Nanobody variants against a DUF86 domain-containing protein

The nanobody covered a mostly helical surface of a DUF86 domain-containing protein from Sphingobacteriaceae, where nonpolar side chains lie among acidic and basic ones. All structures and effects on binding here were computed predictions, and none was measured.

Target sequence: MRNDTLNDKTRLLHILEAISEIESYIITVDHSTFLDSSLVRNATLMQIQVIGEAVSHLSESLKSQSPEAEWRQIRSTRNIIAHQYFGIDFEIVWDIASVKLPIFKNQVQHILATSFNEPF

Starting nanobody: QVQLVESGGGLVQAGGSLRLSCAASGFTSSINIRYWYRQAPGKEREWVAAIYTGNGRTEYADSVKGRFTISRDNAKNTVYLQMNSLKPEDTAVYYCYVLDWKKYWGQGTQVTVSA

Predicted structure:
């Protein structure tokens, strides 16, 4: 419990790094280009899974301080994405990358600035 | 539960205008991706327009650029499709579609453009 705060900080920084990677992949593409690019969509999917894994290790104390964040959905992205019988639903991957993660990024930056004194 | 209710369809002469509405309810947040699709008889459903309700970004199919405008009213959790300079080939059932962690489809509204 006492070391959860230090571990939480490291995981939040890893989350921001993964979001930054996704931003670099999609900054020049629209929805249709994303769906047509196997490299871009699979690289994005990989980073979303990295984010979900990091969220799964965050303390409940941290998550309870920011209940507006969609912690459960972010953690469970594999289940949300893979409900298709024949593979990955990349339209949902696009929703996460282009809508959900920008919001989540701001929430993570706020937590770092206020709870860990890491301004961004 | 999530509900999407389309309205505003009807019969209009070529060159005329119609405004479609899609009222959404049951979403936790009004921030998502909203779409209009259409399906003409005997054809596959095709994308028409999209709006990202968080920042207002819009995208249009080439066939409707300059004639159709997608817009939003976040207070009413509603998106609109303003259709101007209508052509007979715009005749279709128009569907509201929302992408928000899952895919949600409306029931559709008929638009008929007479020559």
């Amino acid at each position: 419990m006492r070391n959860d705060t230090l571990n939480d900080k490291t995981r939040l920084l890893h989350i921001l790094e993964a979001i930054s990677e996704i931003e670099s992949y999609i900054i020049t593409v629209d929805h249709s280009t994303f769906l047509d690019s196997s490299l871009v969509r699979n690289a994005t999917l990989m980073q979303i899974q990295v984010i979900g894994e990091a969220v799964s290790h965050l303390s409940e104390s941290l998550k309870s301080q920011s209940p507006e964040a969609e912690w459960r959905q972010i953690r469970s992205t594999r289940n949300i994405i893979a409900h298709q019988y024949f593979g990955i639903d990349f339209e949902i991957v696009w929703d996460i990358a282009s809508v959900k993660l920008p919001i989540f990024k701001n929430q993570v930056q706020h937590i770092l600035a206020t709870s860990f004194n890491e301004p961004f | 539960q999530v509900q999407l209710v389309e309205s505003g369809g009807g019969l209009v002469q070529a060159g005329g205008s119609l405004r479609l509405s899609c009222a959404a309810s049951g979403f936790t947040s009004s921030i998502n991706i909203r779409y209009w699709y259409r399906q003409a008889p005997g054809k596959e459903r095709e994308w028409v327009a999209a709006i990202y309700t968080g920042n207002g970004r819009t995208e249009y199919a080439d066939s409707v650029k300059g004639r159709f405008t997608i817009s939003r009213d976040n207070a009413k959790n509603t998106v609109y499709l303003q259709m101007n300079s209508l052509k007979p080939e715009d005749t279709a059932v128009y569907y509201c579609y929302v992408l928000d962690w899952k895919k949600y489809w409306g029931q559709g509204t008929q638009v008929t453009v007479s020559a």

Residues were numbered sequentially along each chain, without an antibody numbering scheme. All mutations were in the nanobody, and each variant was built on and compared with the incumbent, the best design so far.

Variant 1. I to L at position 31, I to L at position 33 and W to Y at position 101 together underperformed in silico. In CDR1, I31 had rested on target I103 and I33 on target V99, while W101 in CDR3 had touched a broad patch. The variant could not be placed reliably, and the loss could not be assigned to any one mutation.

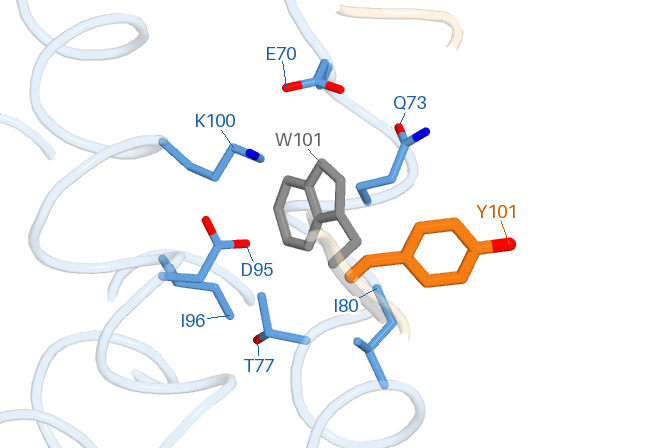
W to Y at position 101, overlaid on the earlier pose near target E70, Q73 and K100, with the old side chain gray, the new one orange and target residues blue. These views use one predicted model apiece and draw its polar contacts as dashes; only those that persist from model to model count as bonds in the text.

Variant 2. With N to I at position 32, the modelled interface deteriorated. This CDR1 asparagine had only grazed target V99, and the isoleucine variant had no dependable pose. So faint a contact did not explain the result.

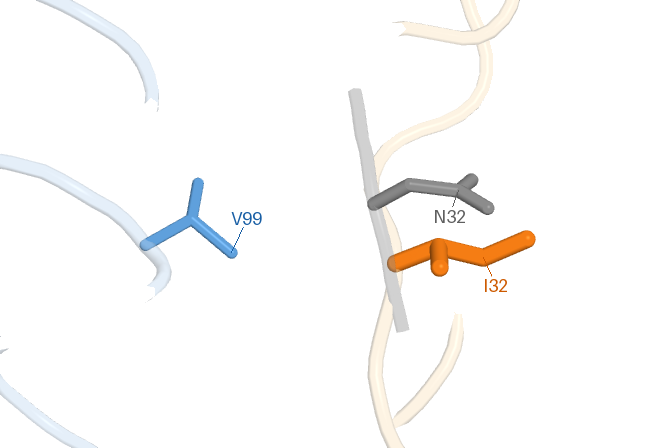
N to I at position 32, beside target V99.

Variant 3. W to Y at position 101, alone, was expected to reduce affinity. The tryptophan had lain against target E70, Q73, I74, I80, I96 and K100, with a hydrogen bond to E70 and a backbone hydrogen bond to D95. With tyrosine the placement became uncertain. Its smaller ring probably could not cover the same surface while keeping a hydrogen bond donor near E70.

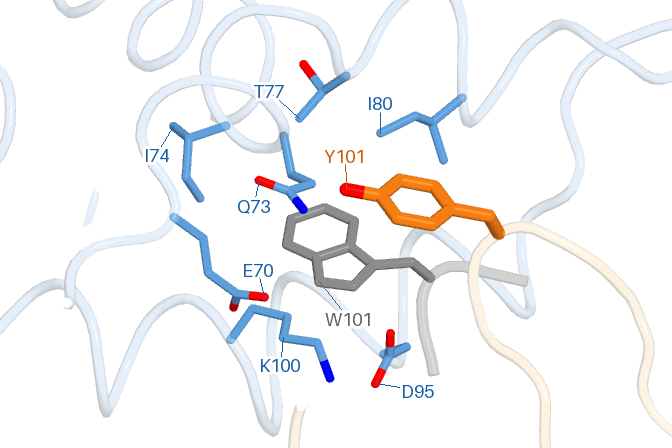
W to Y at position 101, overlaid on the earlier pose near target E70, Q73, I74 and I80.

Variant 4. L to P at position 99 underperformed in silico. The CDR3 leucine had nestled against target E91 and D95, and no trustworthy pose remained without it. Proline has less reach and restricts the backbone, either of which could have unsettled the loop.

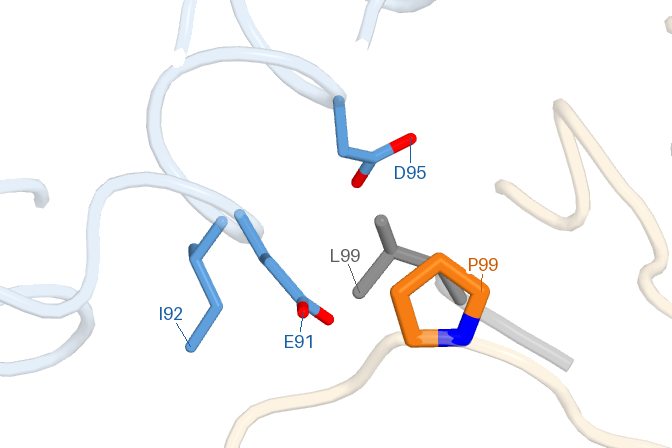
L to P at position 99, overlaid on the earlier pose near target E91, I92 and D95.

Variant 5. E to S at position 59 improved the modelled interface greatly. The CDR2 glutamate had sat close to target D30, pairing two negative charges. Serine made no lasting contact with the target, so the gain most likely came from relieving that repulsion. This variant became the incumbent.

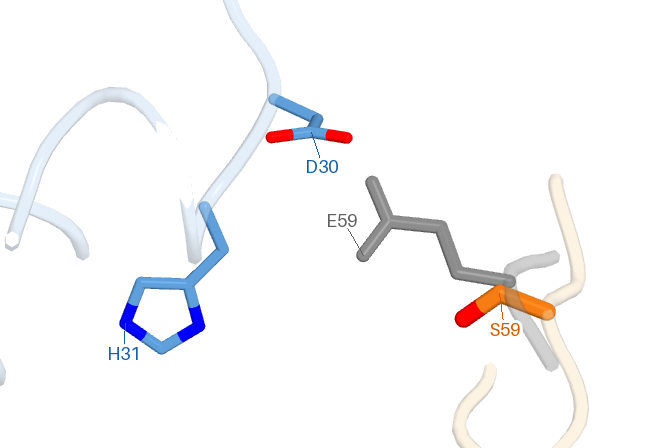
E to S at position 59, near target D30 and H31.

Variant 6. Combining I to L at position 33, Y to A at position 35 and R to S at position 57 was expected to reduce affinity. Position 33 lost its contact with target V99, and position 35 its hydrogen bond to target H31; position 57 had no persistent partner before or after. Hydrogen bonds from nanobody Y52 to target W94 and nanobody Y97 to target E91 also disappeared. The interface had loosened broadly, with no single cause isolated.

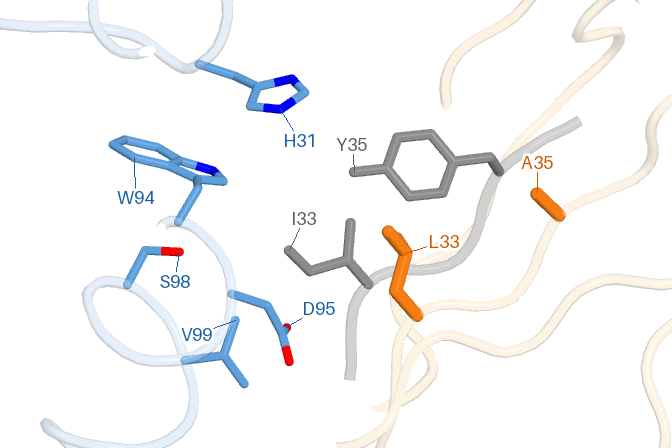
I to L at position 33 and Y to A at position 35, near target H31, W94 and V99.

Variant 7. The modelled interface deteriorated sharply with T to H at position 28, I to Q at position 31 and N to Q at position 32. These CDR1 residues had respectively brushed target E70, leaned on I103 and skimmed V99. The variant had no reliable placement. A polar glutamine may have suited I103 poorly, but that mutation was not tested alone.

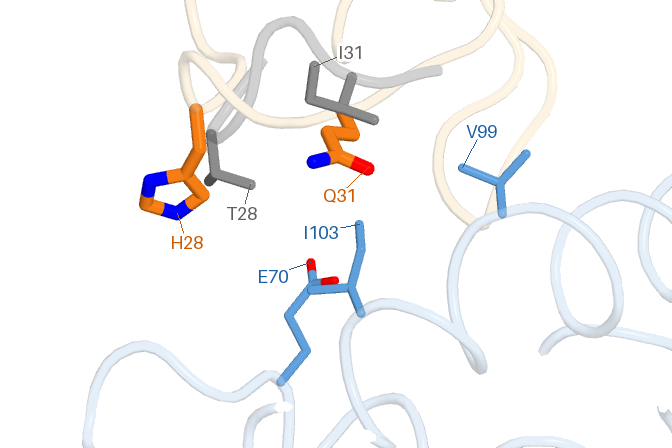
I to Q at position 31 and T to H at position 28, near target E70, V99 and I103.

Variant 8. I to M at position 31 underperformed by a wide margin in silico. The isoleucine had met target I103, whereas the methionine variant could not be positioned with confidence. Both side chains are nonpolar, which suggested that the compact, branched shape of isoleucine mattered too.

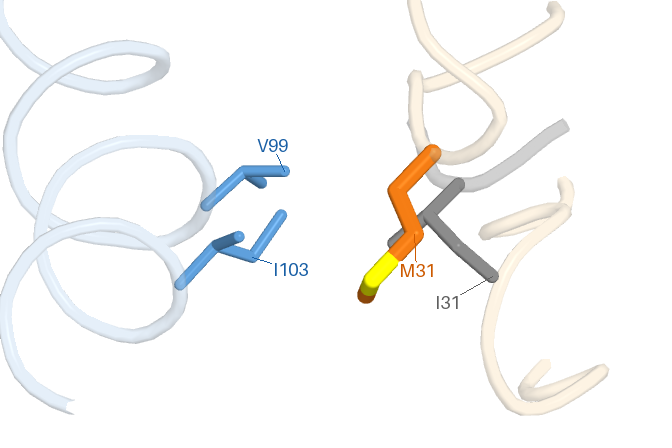
I to M at position 31, near target V99 and I103.

Variant 9. D to R at position 100 was expected to reduce affinity greatly. The CDR3 aspartate had formed a salt bridge with target K100 while lying near the like-charged target D95. Arginine left the pose unresolved. Losing the salt bridge and bringing a long, positive side chain toward the lysine probably outweighed any attraction to D95.

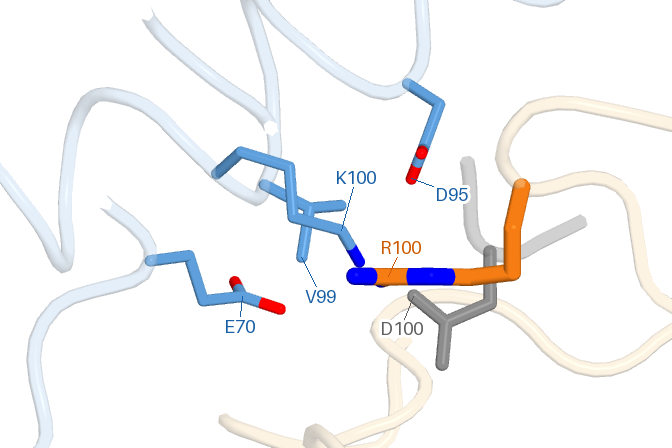
D to R at position 100, overlaid on the earlier pose near target D95 and K100.

Variant 10. N to D at position 32, L to P at position 99 and K to E at position 102 made the modelled interface deteriorate severely. N32 had made glancing contact with target V99, L99 had rested on target E91 and D95, and K102 had no regular partner. No dependable pose emerged. Proline had already been unfavorable alone, and extra negative charge near an acidic surface may have added to the cost.

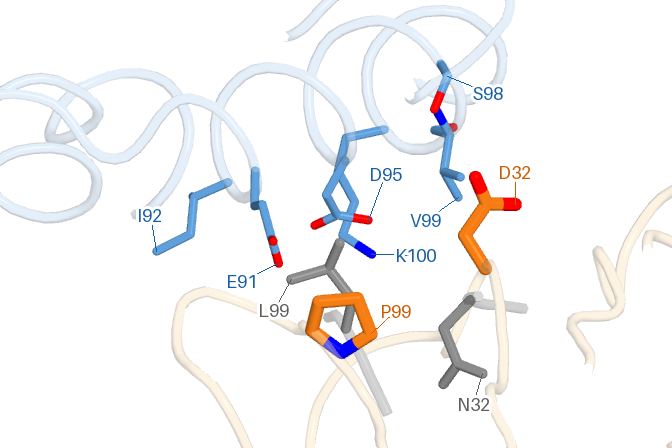
L to P at position 99 and N to D at position 32, overlaid on the earlier pose near target E91, D95 and V99.

Variant 11. K to G at position 102 outperformed the incumbent in silico. The CDR3 lysine had made no consistent contact, while glycine lightly touched target I92. Nanobody L99 also gained contact with I92, although nanobody K103 lost its salt bridge to target E91. Removing the side chain may have let the loop settle closer. The new incumbent carried both S59 and G102.

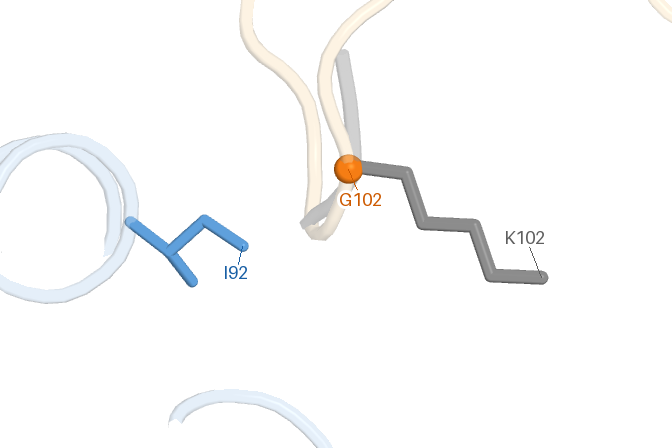
K to G at position 102, beside target I92.

Variant 12. I to F at position 31 was expected to reduce affinity. In the incumbent, the isoleucine only brushed target V99, K100 and I103. Phenylalanine pressed more firmly on I103, but nanobody L99 lost contact with target I92. The larger ring may have shifted the nanobody at the expense of CDR3.

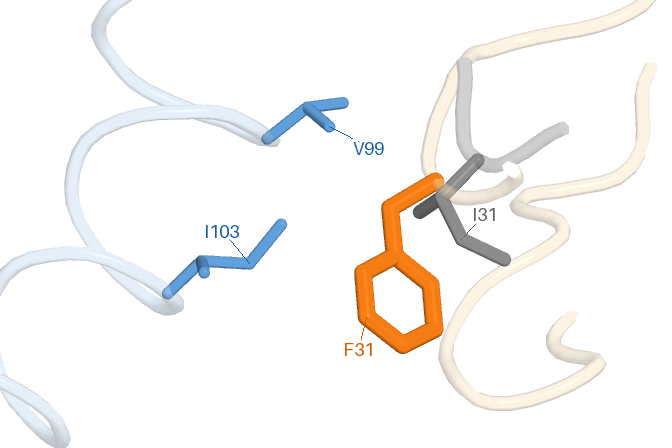
I to F at position 31, near target V99 and I103.

Variant 13. Y to M at position 35, Y to N at position 52 and Y to W at position 97 underperformed heavily in silico. The three tyrosines had formed hydrogen bonds to target H31, W94 and E91, respectively, and Y52 had also covered target V99. The model could not place the variant securely, and the three effects could not be separated.

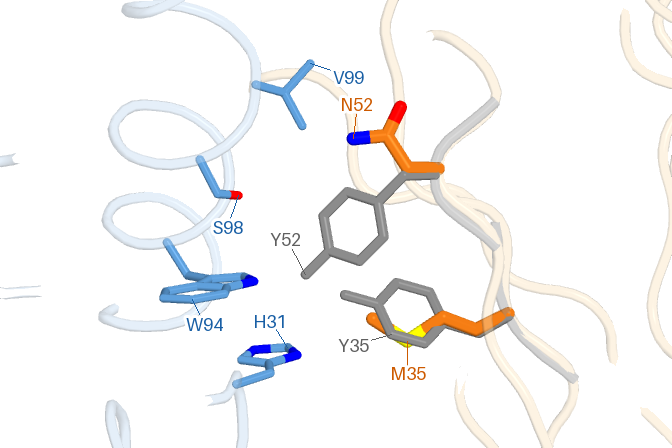
Y to N at position 52 and Y to M at position 35, overlaid on the earlier pose near target H31, W94 and V99.

Variant 14. With L to P at position 99, now alongside S59 and G102, the modelled interface deteriorated markedly. The leucine had spanned target E91, I92 and D95, and proline again left the placement in doubt. The neighboring glycine evidently did not make up for losing that side chain.

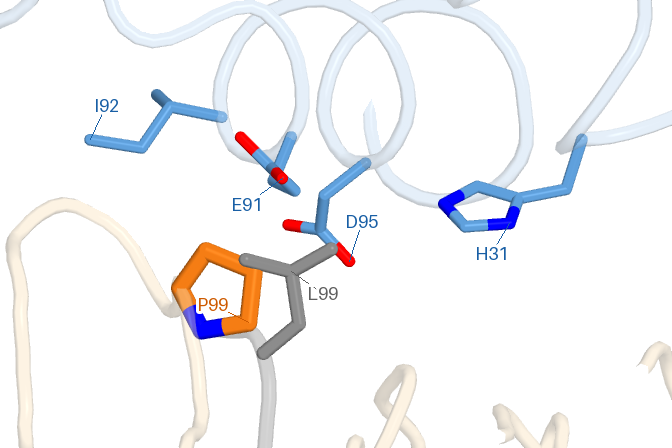
L to P at position 99, near target E91, I92 and D95.

Variant 15. For D to E at position 100, a large drop in affinity was predicted. The aspartate had paired with target K100 close to target D95; the glutamate variant lacked a credible pose. Since the charge was unchanged, the extra methylene probably fitted this site poorly.

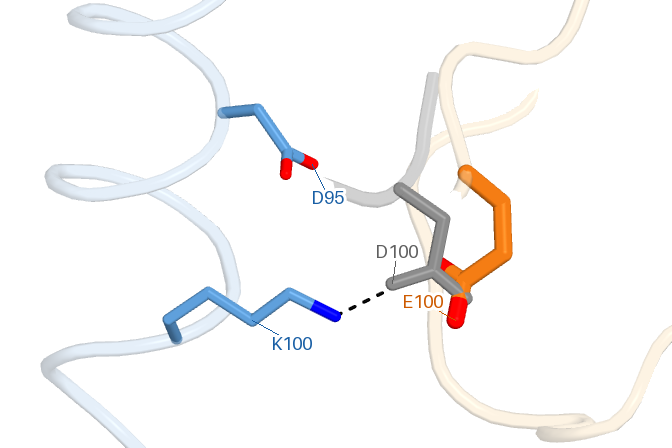
D to E at position 100, near target D95 and K100.

Variant 16. I to A at position 31, D to W at position 100 and G to S at position 102 fell far below the incumbent in silico. The mutations replaced residues that had lightly met target V99, K100 and I103, formed the salt bridge to K100, and grazed I92, respectively. The pose became unreliable. Losing the salt bridge was a plausible contributor, though not an isolated one.

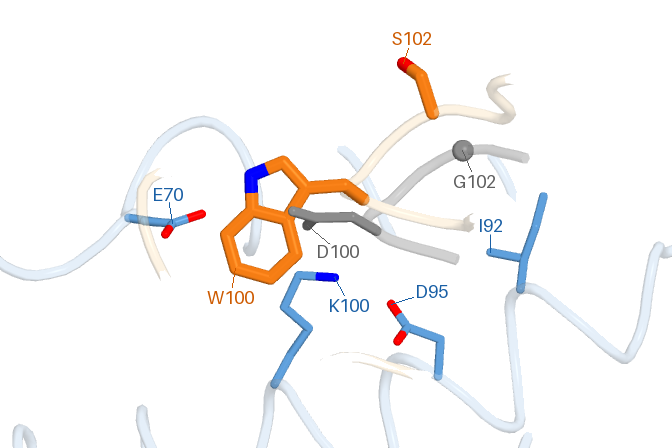
D to W at position 100 and G to S at position 102, near target I92, D95 and K100.

Variant 17. With N to L at position 32, Y to G at position 35 and Y to F at position 52, the modelled interface improved. The faint contact at position 32 moved from target V99 to K100. Glycine gave up target H31, and phenylalanine stayed on V99 without the hydrogen bond to target W94. Elsewhere, nanobody I33 gained contact with target D95, and framework Y37 settled against target E91 and formed a hydrogen bond to it. Nanobody L99 left target I92, and nanobody D100 no longer lay close to D95. Removing the bulky Y35 may have allowed this reseating, but variant 6 had also shrunk that residue and underperformed, so the credit belonged to the combination. All three mutations were carried forward.

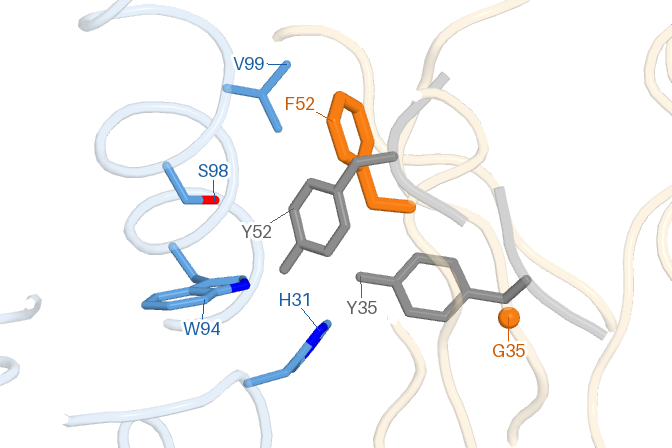
Y to F at position 52 and Y to G at position 35, near target H31, W94 and V99.

Variant 18. D to E at position 100 underperformed the new incumbent in silico. Glutamate kept the salt bridge to target K100 but also came close to target E70. The longer side chain apparently reached into a repulsion that aspartate avoided.

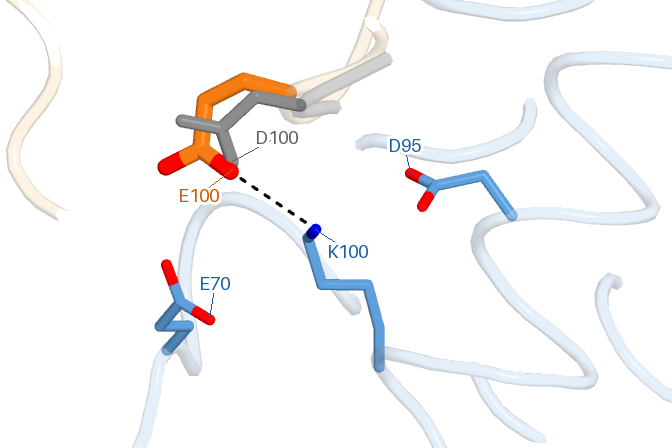
D to E at position 100, near target E70, D95 and K100.

Variant 19. L to A at position 99 was expected to reduce affinity substantially. Leucine had lain against target E91 and D95, and alanine gave no reliable pose. Alanine lacks proline's backbone restriction, so the results together pointed to the leucine side chain itself, probably covering the nonpolar stems of those acidic residues.

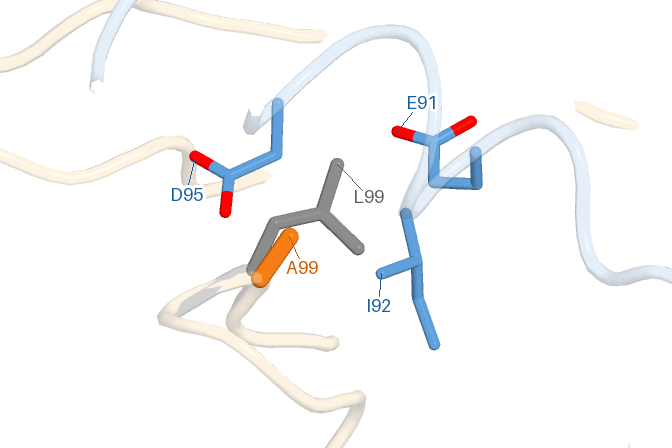
L to A at position 99, near target E91, I92 and D95.

The best design overall was variant 17, which far outperformed the starting nanobody in silico and had a confidently predicted interface. It carried L32, G35, F52, S59 and G102.

Final nanobody: QVQLVESGGGLVQAGGSLRLSCAASGFTSSILIRGWYRQAPGKEREWVAAIFTGNGRTSYADSVKGRFTISRDNAKNTVYLQMNSLKPEDTAVYYCYVLDWGKYWGQGTQVTVSA

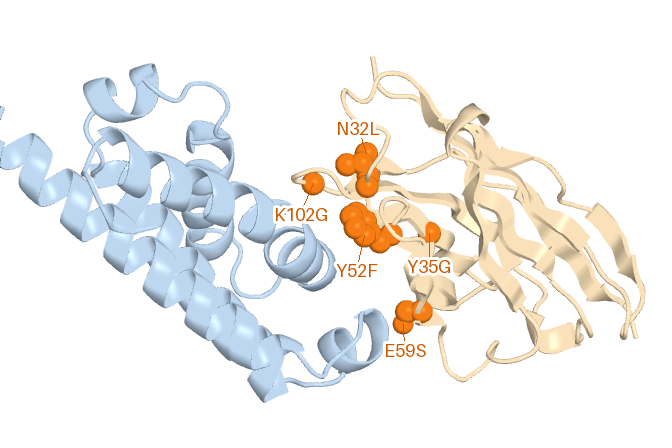
The final complex, with the target pale blue, the nanobody pale orange and side chains that differ from the start as orange spheres.

The predictions favored an interface centered on CDR3: tryptophan at 101 against target E70, Q73, I74, I96 and K100, a short acidic residue at 100 paired with target K100, and leucine at 99 over target E91 and D95. In the final model, target E91 took hydrogen bonds from nanobody Y37 and Y97, and nanobody K103 formed salt bridges with target D89 and E91. Nonpolar nanobody I33 and F52 covered target V99, while framework W47 rested on target H31 and S32.

The predictions also favored serine over glutamate at 59, glycine over lysine at 102 and keeping isoleucine at 31. The tyrosine hydrogen bonds from positions 35 and 52 were dispensable, at least in combination with L32. The changes to avoid, on this computed evidence, were an acid facing target D30, a longer or positive side chain at 100, proline or alanine at 99, and a smaller ring at 101.